# Substitutions in a nanobody against a DUF4296 domain-containing protein

The target is a DUF4296 domain-containing protein from Flavobacteriia: MKKVIYLCVVFAIFGCSKNPVQQPKVLLDEETMENILFDVAILQSAKANSPEVLQSNNIDTKDFIYKKYKIDSATYHQNNRYYAGDVRKHKHMHKRVLARLEELTKSQTNTITK

The starting nanobody, numbered sequentially along its chain, is the first template: QVQLQESGGGLVQPGGSLRLSCAASGFLISDLVIYWVRQAPEKGLEWVSVIIGYLGLVYYADSVKGRFTVSRDNAKNTLYLQMNSLKPEDAAQYYCAKREYTAGGESVLVRGQGTQVTVSS

Co-folded model of the target and the binder:
Amino acid sequence: MKKVIYLCVVFAIFGCSKNPVQQPKVLLDEETMENILFDVAILQSAKANSPEVLQSNNIDTKDFIYKKYKIDSATYHQNNRYYAGDVRKHKHMHKRVLARLEELTKSQTNTITK
Amino acid sequence: QVQLQESGGGLVQPGGSLRLSCAASGFLISDLVIYWVRQAPEKGLEWVSVIIGYLGLVYYADSVKGRFTVSRDNAKNTLYLQMNSLKPEDAAQYYCAKREYTAGGESVLVRGQGTQVTVSS
């Protein structure tokens, strides 16, 4: 009786925390997904601000990500949707990506403050 | 295993030059963002430069811009810091580093043992 009650309480707590998006066939861990998001953000920034750098290095963003992380388009998009469906985790990952980008930006702005 | 090993430090006179090396293993320097940082006695880590490995873009702190140059040899998986016109304030332990991030959002600098640069006046 008492052990059954404890088991039900534990189930109720875990059962309230679910991602509505279907889990990918190949699930990337959080560290790998965050590294992908960081690289994508850098490449998107380069495309917007310095497209000649991408051209001189023959870099297409998606092809670079697929090659570096040894994943295909399906794996990338399934994981992107899956992590976006976990609102709390996605928000936390996004904040970490922004912090990494801000560190690079602060490096550049140090040359301006004279 | 991820490892970084700095070398090439030494004693130089003001205005002298040194070239530091950073040999990397367990990852490709062409795939990552790599930093040069330095630490003088009783000071925190000071950012010196960063290279975005896959873009080949290099950024420098104001204090070293125009005097220091980052280069690399991808075949040797080695990063270099050419330090010219050295000043007493450049004396420090120099490290190459990469950041690793935990699931909790904390970052850790993964660096080698460092190499000492001493500038005598």

Every structure and binding effect described here is computed rather than measured.

1. With L55S in CDR2, the binder is predicted to hold the target far more loosely. In the template, L55 rests against target V53 and hydrogen-bonds through its backbone to target N57, whereas the variant cannot be placed reliably. Serine could still make a backbone bond, so the likely loss is the nonpolar surface of leucine. L55 stays.

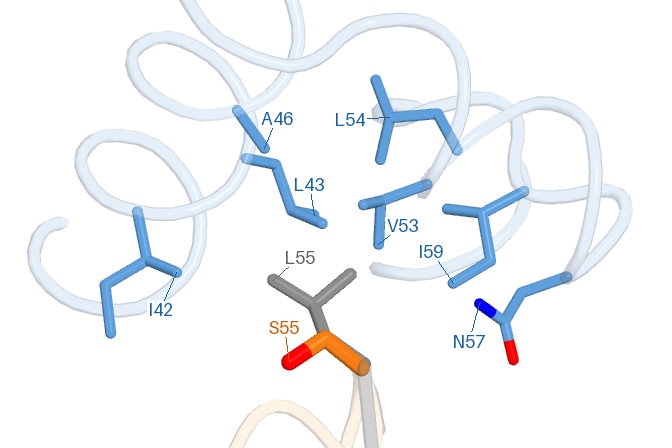
L55S laid onto the template's pose, with the old side chain gray, the new one orange and target residues, including V53 and N57, blue. The close-ups each come from a single predicted structure, whose polar contacts are dashed; some don't hold up in repeat predictions, and the text doesn't count them.

2. Under I29L in CDR1, the predicted affinity hardly moves. Neither isoleucine nor leucine makes lasting contact with the target, and exchanging one nonpolar isomer for the other probably leaves the loop much as it was. The template keeps I29.

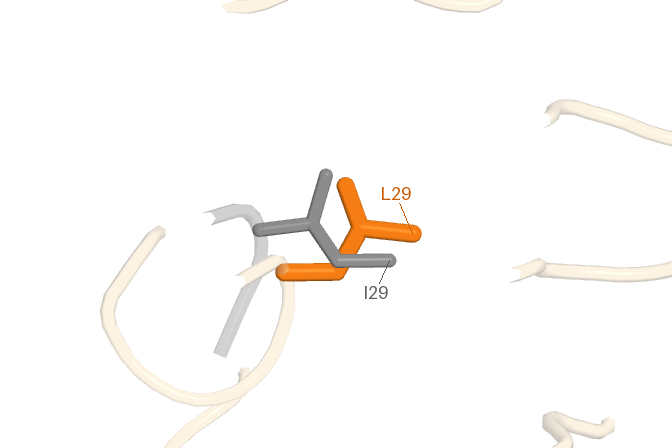
I29L, with no target residue near enough to be drawn.

3. Introduced into CDR3, Y101D gives a computed affinity that is severely compromised. Y101 lies against target R100, but with aspartate no dependable pose emerges. Although a carboxylate might seem a good partner for arginine, target E31, E34 and E103 are also nearby, and their repulsion may compound the loss of the ring. The substitution is dropped.

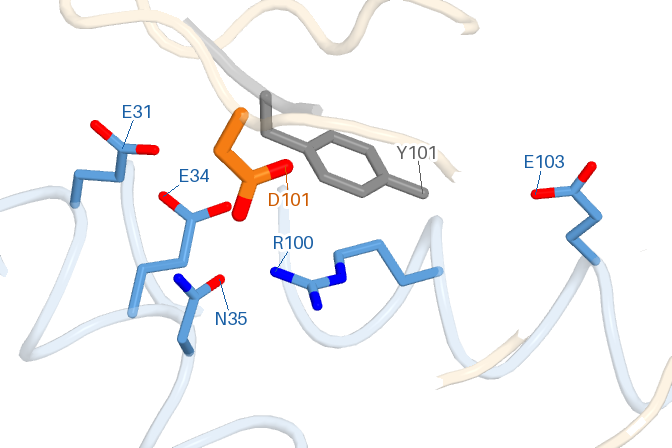
Y101D laid onto the template's pose, with target E31, E34, N35, R100 and E103.

4. When Y35N in CDR1 and Y59V in CDR2 are modeled together, the complex is destabilized. Y35 hydrogen-bonds to target E103, while Y59 has no consistent partner, and the variant's position on the target is uncertain. Asparagine may be too short to reach the glutamate, but this round cannot separate the two substitutions. Both tyrosines stay.

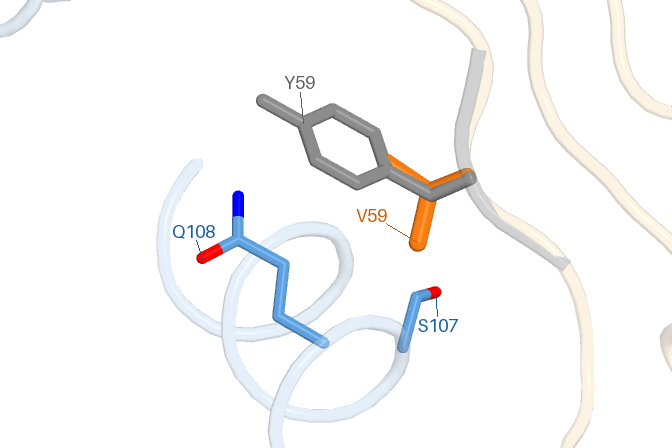
Y59V laid onto the template's pose, with target S107 and Q108.

5. The Y101N variant shows greatly improved predicted binding. Where tyrosine leaned on target R100, asparagine sits against target E31 and hydrogen-bonds to target E34. A neutral amide can donate hydrogen bonds to this acidic patch, which plausibly explains its advantage over both the bulky ring and the charged aspartate. Framework L45 and E46 also engage the target's C-terminal tail at N110, I112 and K114, while binder R99 loses its packing against target E103. This variant becomes the template.

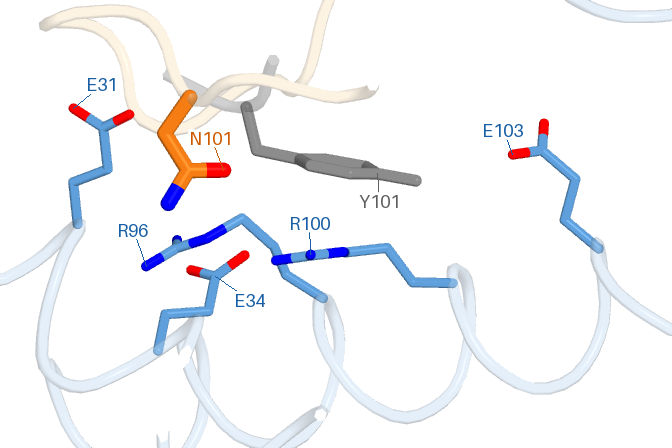
Y101N, with target E31, E34, R96, R100 and E103.

6. With T102Y and V108T in CDR3, the binder is predicted to hold the target more tightly. The local contacts do not explain why: position 102 has no stable partner before or after, and position 108 only grazes target K114 in either form. Elsewhere, binder L45 settles against target I112 and binder D62 hydrogen-bonds to target S107, while binder G105 loses a backbone bond to target R96. Neither substitution can be credited alone, and both are carried forward.

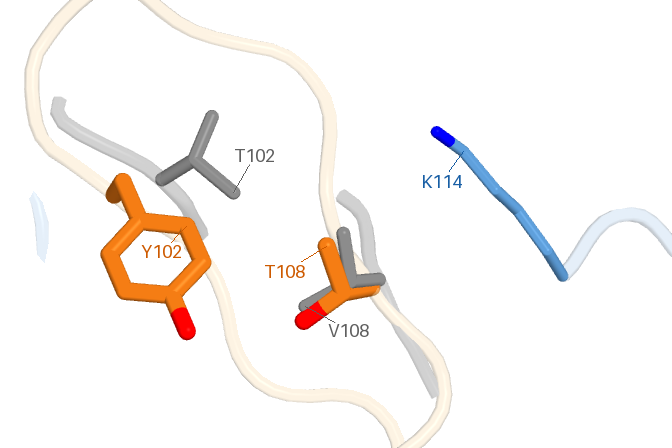
V108T and T102Y, with target K114.

7. Under Y35R, the predicted affinity falls steeply. In the template, Y35 hydrogen-bonds to target E103 and nestles among target E103, L104 and I112. Arginine might be expected to pair with the glutamate, but it bonds to target N49 instead, with the binder in a different pose. A flexible, charged side chain apparently cannot replace the ring in this partly nonpolar site. Y35 is retained.

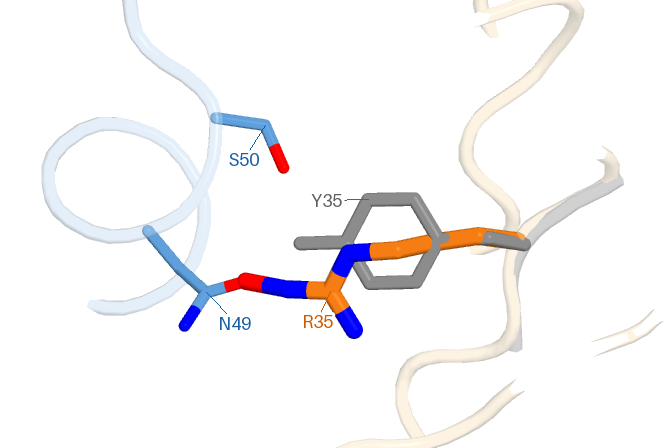
Y35R, with the template laid onto the variant's pose beside target N49 and S50.

8. Introduced into the template, the reversion N101Y gives a lower computed affinity. N101 hydrogen-bonds to the backbone of target E31 and to target E34 and N35, and tyrosine trades these bonds for its earlier contact with target R100. Binder R99 regains its packing against target E103, and binder D62 lets go of target S107. The polar network appears to be worth more than the ring, and N101 stays.

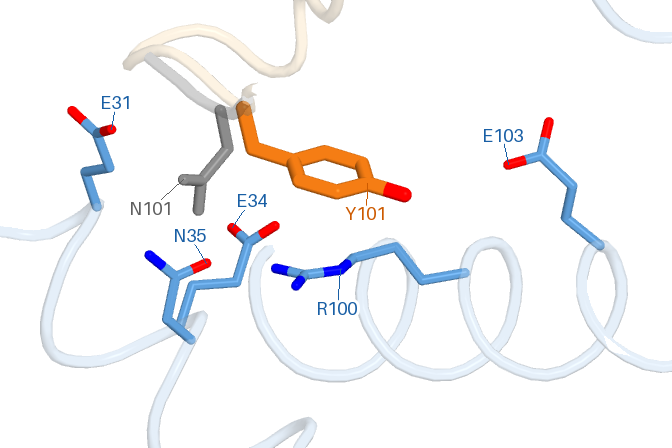
N101Y, with target E31, E34, N35, R100 and E103.

9. When E100A in CDR3 is modeled, the complex is strongly destabilized. E100 has no persistent contact with the target, and alanine merely brushes target E31. Yet the pose shifts: binder Y35 loses its packing against target E103, L104 and I112, and binder R99 comes up against the similarly charged target R100. The glutamate may act indirectly, shaping the loop or offsetting nearby positive charge. It remains in the template.

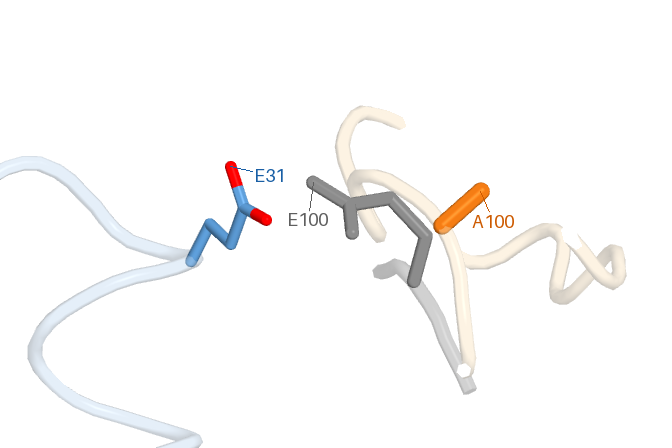
E100A, with target E31.

10. The A103K variant shows essentially unchanged predicted binding. This CDR3 alanine touches target E30, whereas lysine bonds through its backbone to target E31 and forms no salt bridge with either glutamate. Binder G105 recovers its bond to target R96 as binder D62 parts from target S107, so gains and losses may cancel. The template keeps A103.

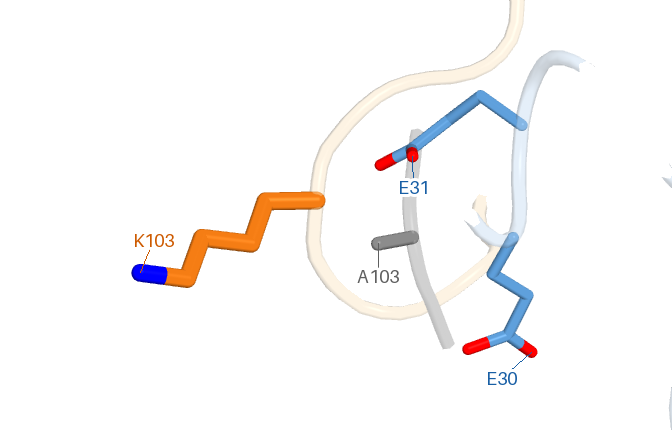
A103K, with target E30 and E31.

11. With Y54M in CDR2 and N101Y in CDR3, the binder is predicted to hold the target much more loosely. Y54 hydrogen-bonds to target D39 and fits against target I42, L43 and F64, while N101 bonds to the patch around target E34. The variant has no reliable pose. Methionine lacks both ring and hydroxyl, and because N101Y alone costs less in round 8, Y54M probably adds to the damage. Neither is kept.

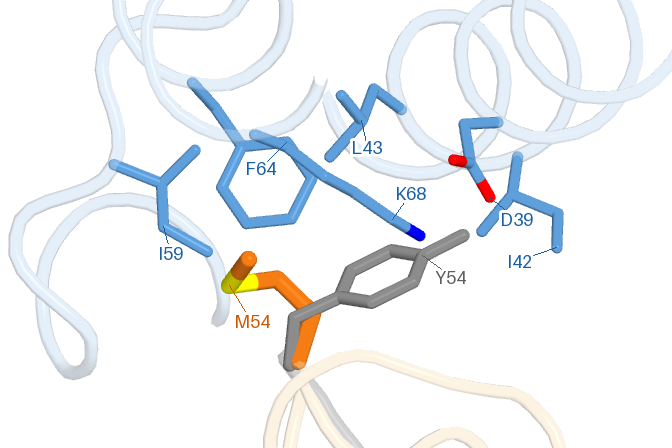
Y54M laid onto the template's pose, with target residues including D39, I42, L43 and F64.

12. Under I52T in CDR2, the computed affinity drops sharply. I52 makes a hydrophobic contact with target I42, which binder Y54 also touches, and the threonine variant finds no convincing position on the target. Threonine is branched like isoleucine but smaller and polar, so it probably covers this surface poorly. I52 stays.

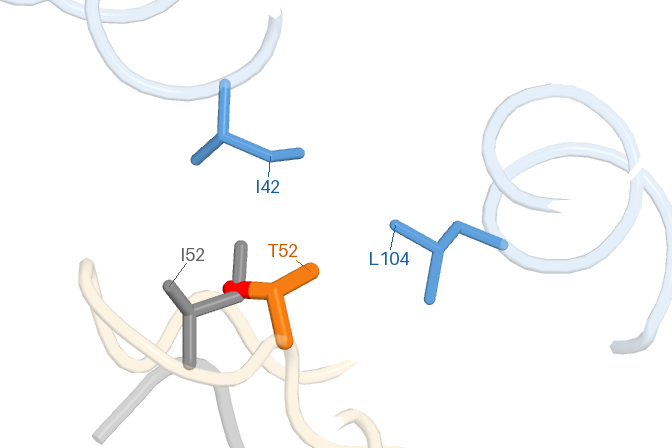
I52T, with target I42 and L104.

13. Introduced into CDR1, L32N gives an improved predicted affinity. Leucine and asparagine alike only skim target K68, but the neighboring binder D31 now lies closely against that lysine. A small adjustment of the loop may be responsible, since the contacts of position 32 itself offer no explanation. Binder D62 loses hold of target S107, suggesting that this contact is dispensable. L32N joins the template.

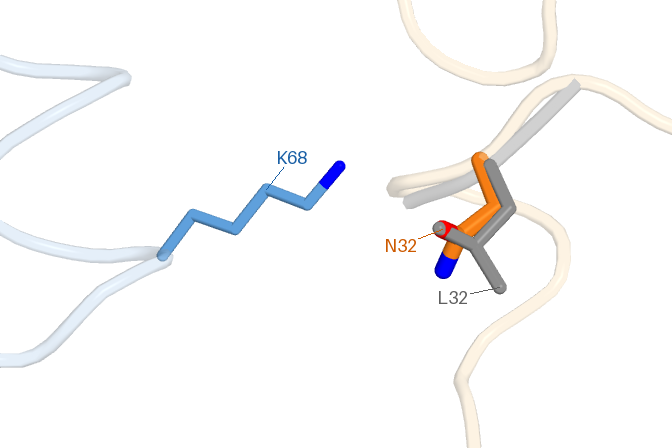
L32N, with target K68.

14. When N101Y is modeled on this template, the complex is destabilized. As in round 8, hydrogen bonds to target E34 and the backbone of target E31 give way to a ring resting on target R100. This time no contacts change elsewhere, which strengthens the inference that the advantage of asparagine is local. N101 is retained.

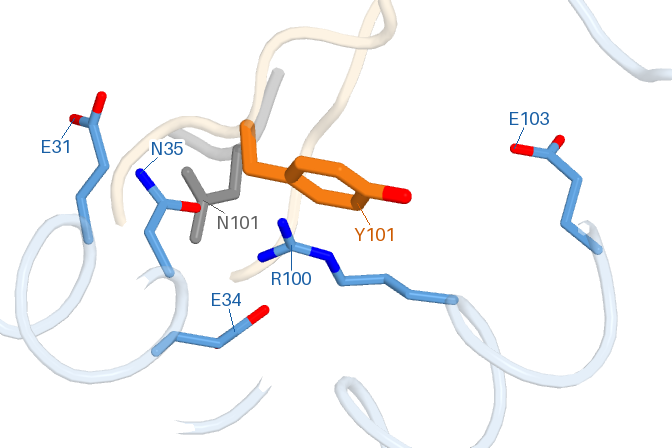
N101Y, with target E31, E34, N35, R100 and E103.

15. The T108A variant shows about the same predicted binding as the template. Both side chains make only glancing contact with target K114, and binder V50 loses its contact with target L104 at no evident cost. The hydroxyl and branching of threonine thus seem to matter little here. The template keeps T108.

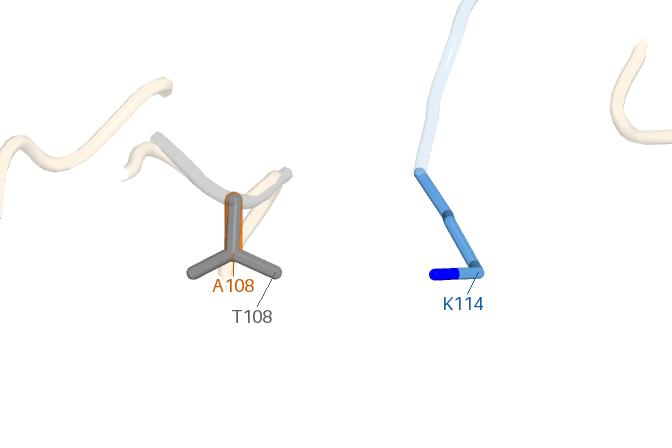
T108A, with target K114.

16. With N32F, the binder is predicted to hold the target about as tightly as the template does. Phenylalanine lies against target K68, which asparagine scarcely reaches, and binder D62 regains a backbone bond to target S107, yet the added contact brings no clear benefit. Since a large nonpolar ring matches a small amide, polarity alone cannot explain the earlier gain over leucine. N32 stays.

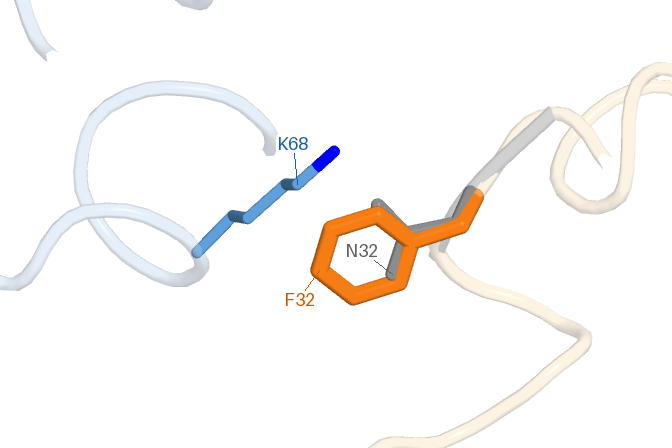
N32F, with target K68.

The best design is the template from round 13, which carries L32N, Y101N, T102Y and V108T. Its interface is modeled with confidence, and it is predicted to bind far better than the starting nanobody.

Its sequence is: QVQLQESGGGLVQPGGSLRLSCAASGFLISDNVIYWVRQAPEKGLEWVSVIIGYLGLVYYADSVKGRFTVSRDNAKNTLYLQMNSLKPEDAAQYYCAKRENYAGGESTLVRGQGTQVTVSS

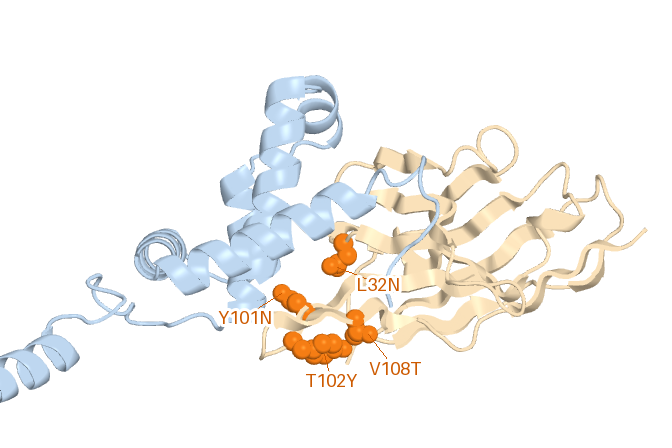
The whole final complex, with the target pale blue, the binder pale orange and the side chains that differ from the start as orange spheres.

Against this target, the predictions favor a largely hydrophobic CDR2 on the helical surface around target I42, L43, V53 and F64. Binder positions 52 and 55 do best with substantial aliphatic side chains, and position 54 appears to need a tyrosine that also bonds to target D39. Tyrosine is likewise favored at binder position 35, where it combines a hydrogen bond to target E103 with packing against target L104 and I112. Framework L45, E46 and W47 hold the target's tail in the model, and binder R99 forms a salt bridge with target E103, although no round tests these residues.

In CDR3, the predictions favor a small, neutral hydrogen-bond donor, asparagine, at position 101 facing target E31 and E34, with glutamate retained at position 100 despite its lack of direct contact. Binder position 32 in CDR1 does better with asparagine or phenylalanine than with leucine, while positions 29, 103 and 108 tolerate the substitutions tried. The changes to avoid are small polar residues at 52 or 55, arginine at 35, alanine at 100, and aspartate or a return to tyrosine at 101.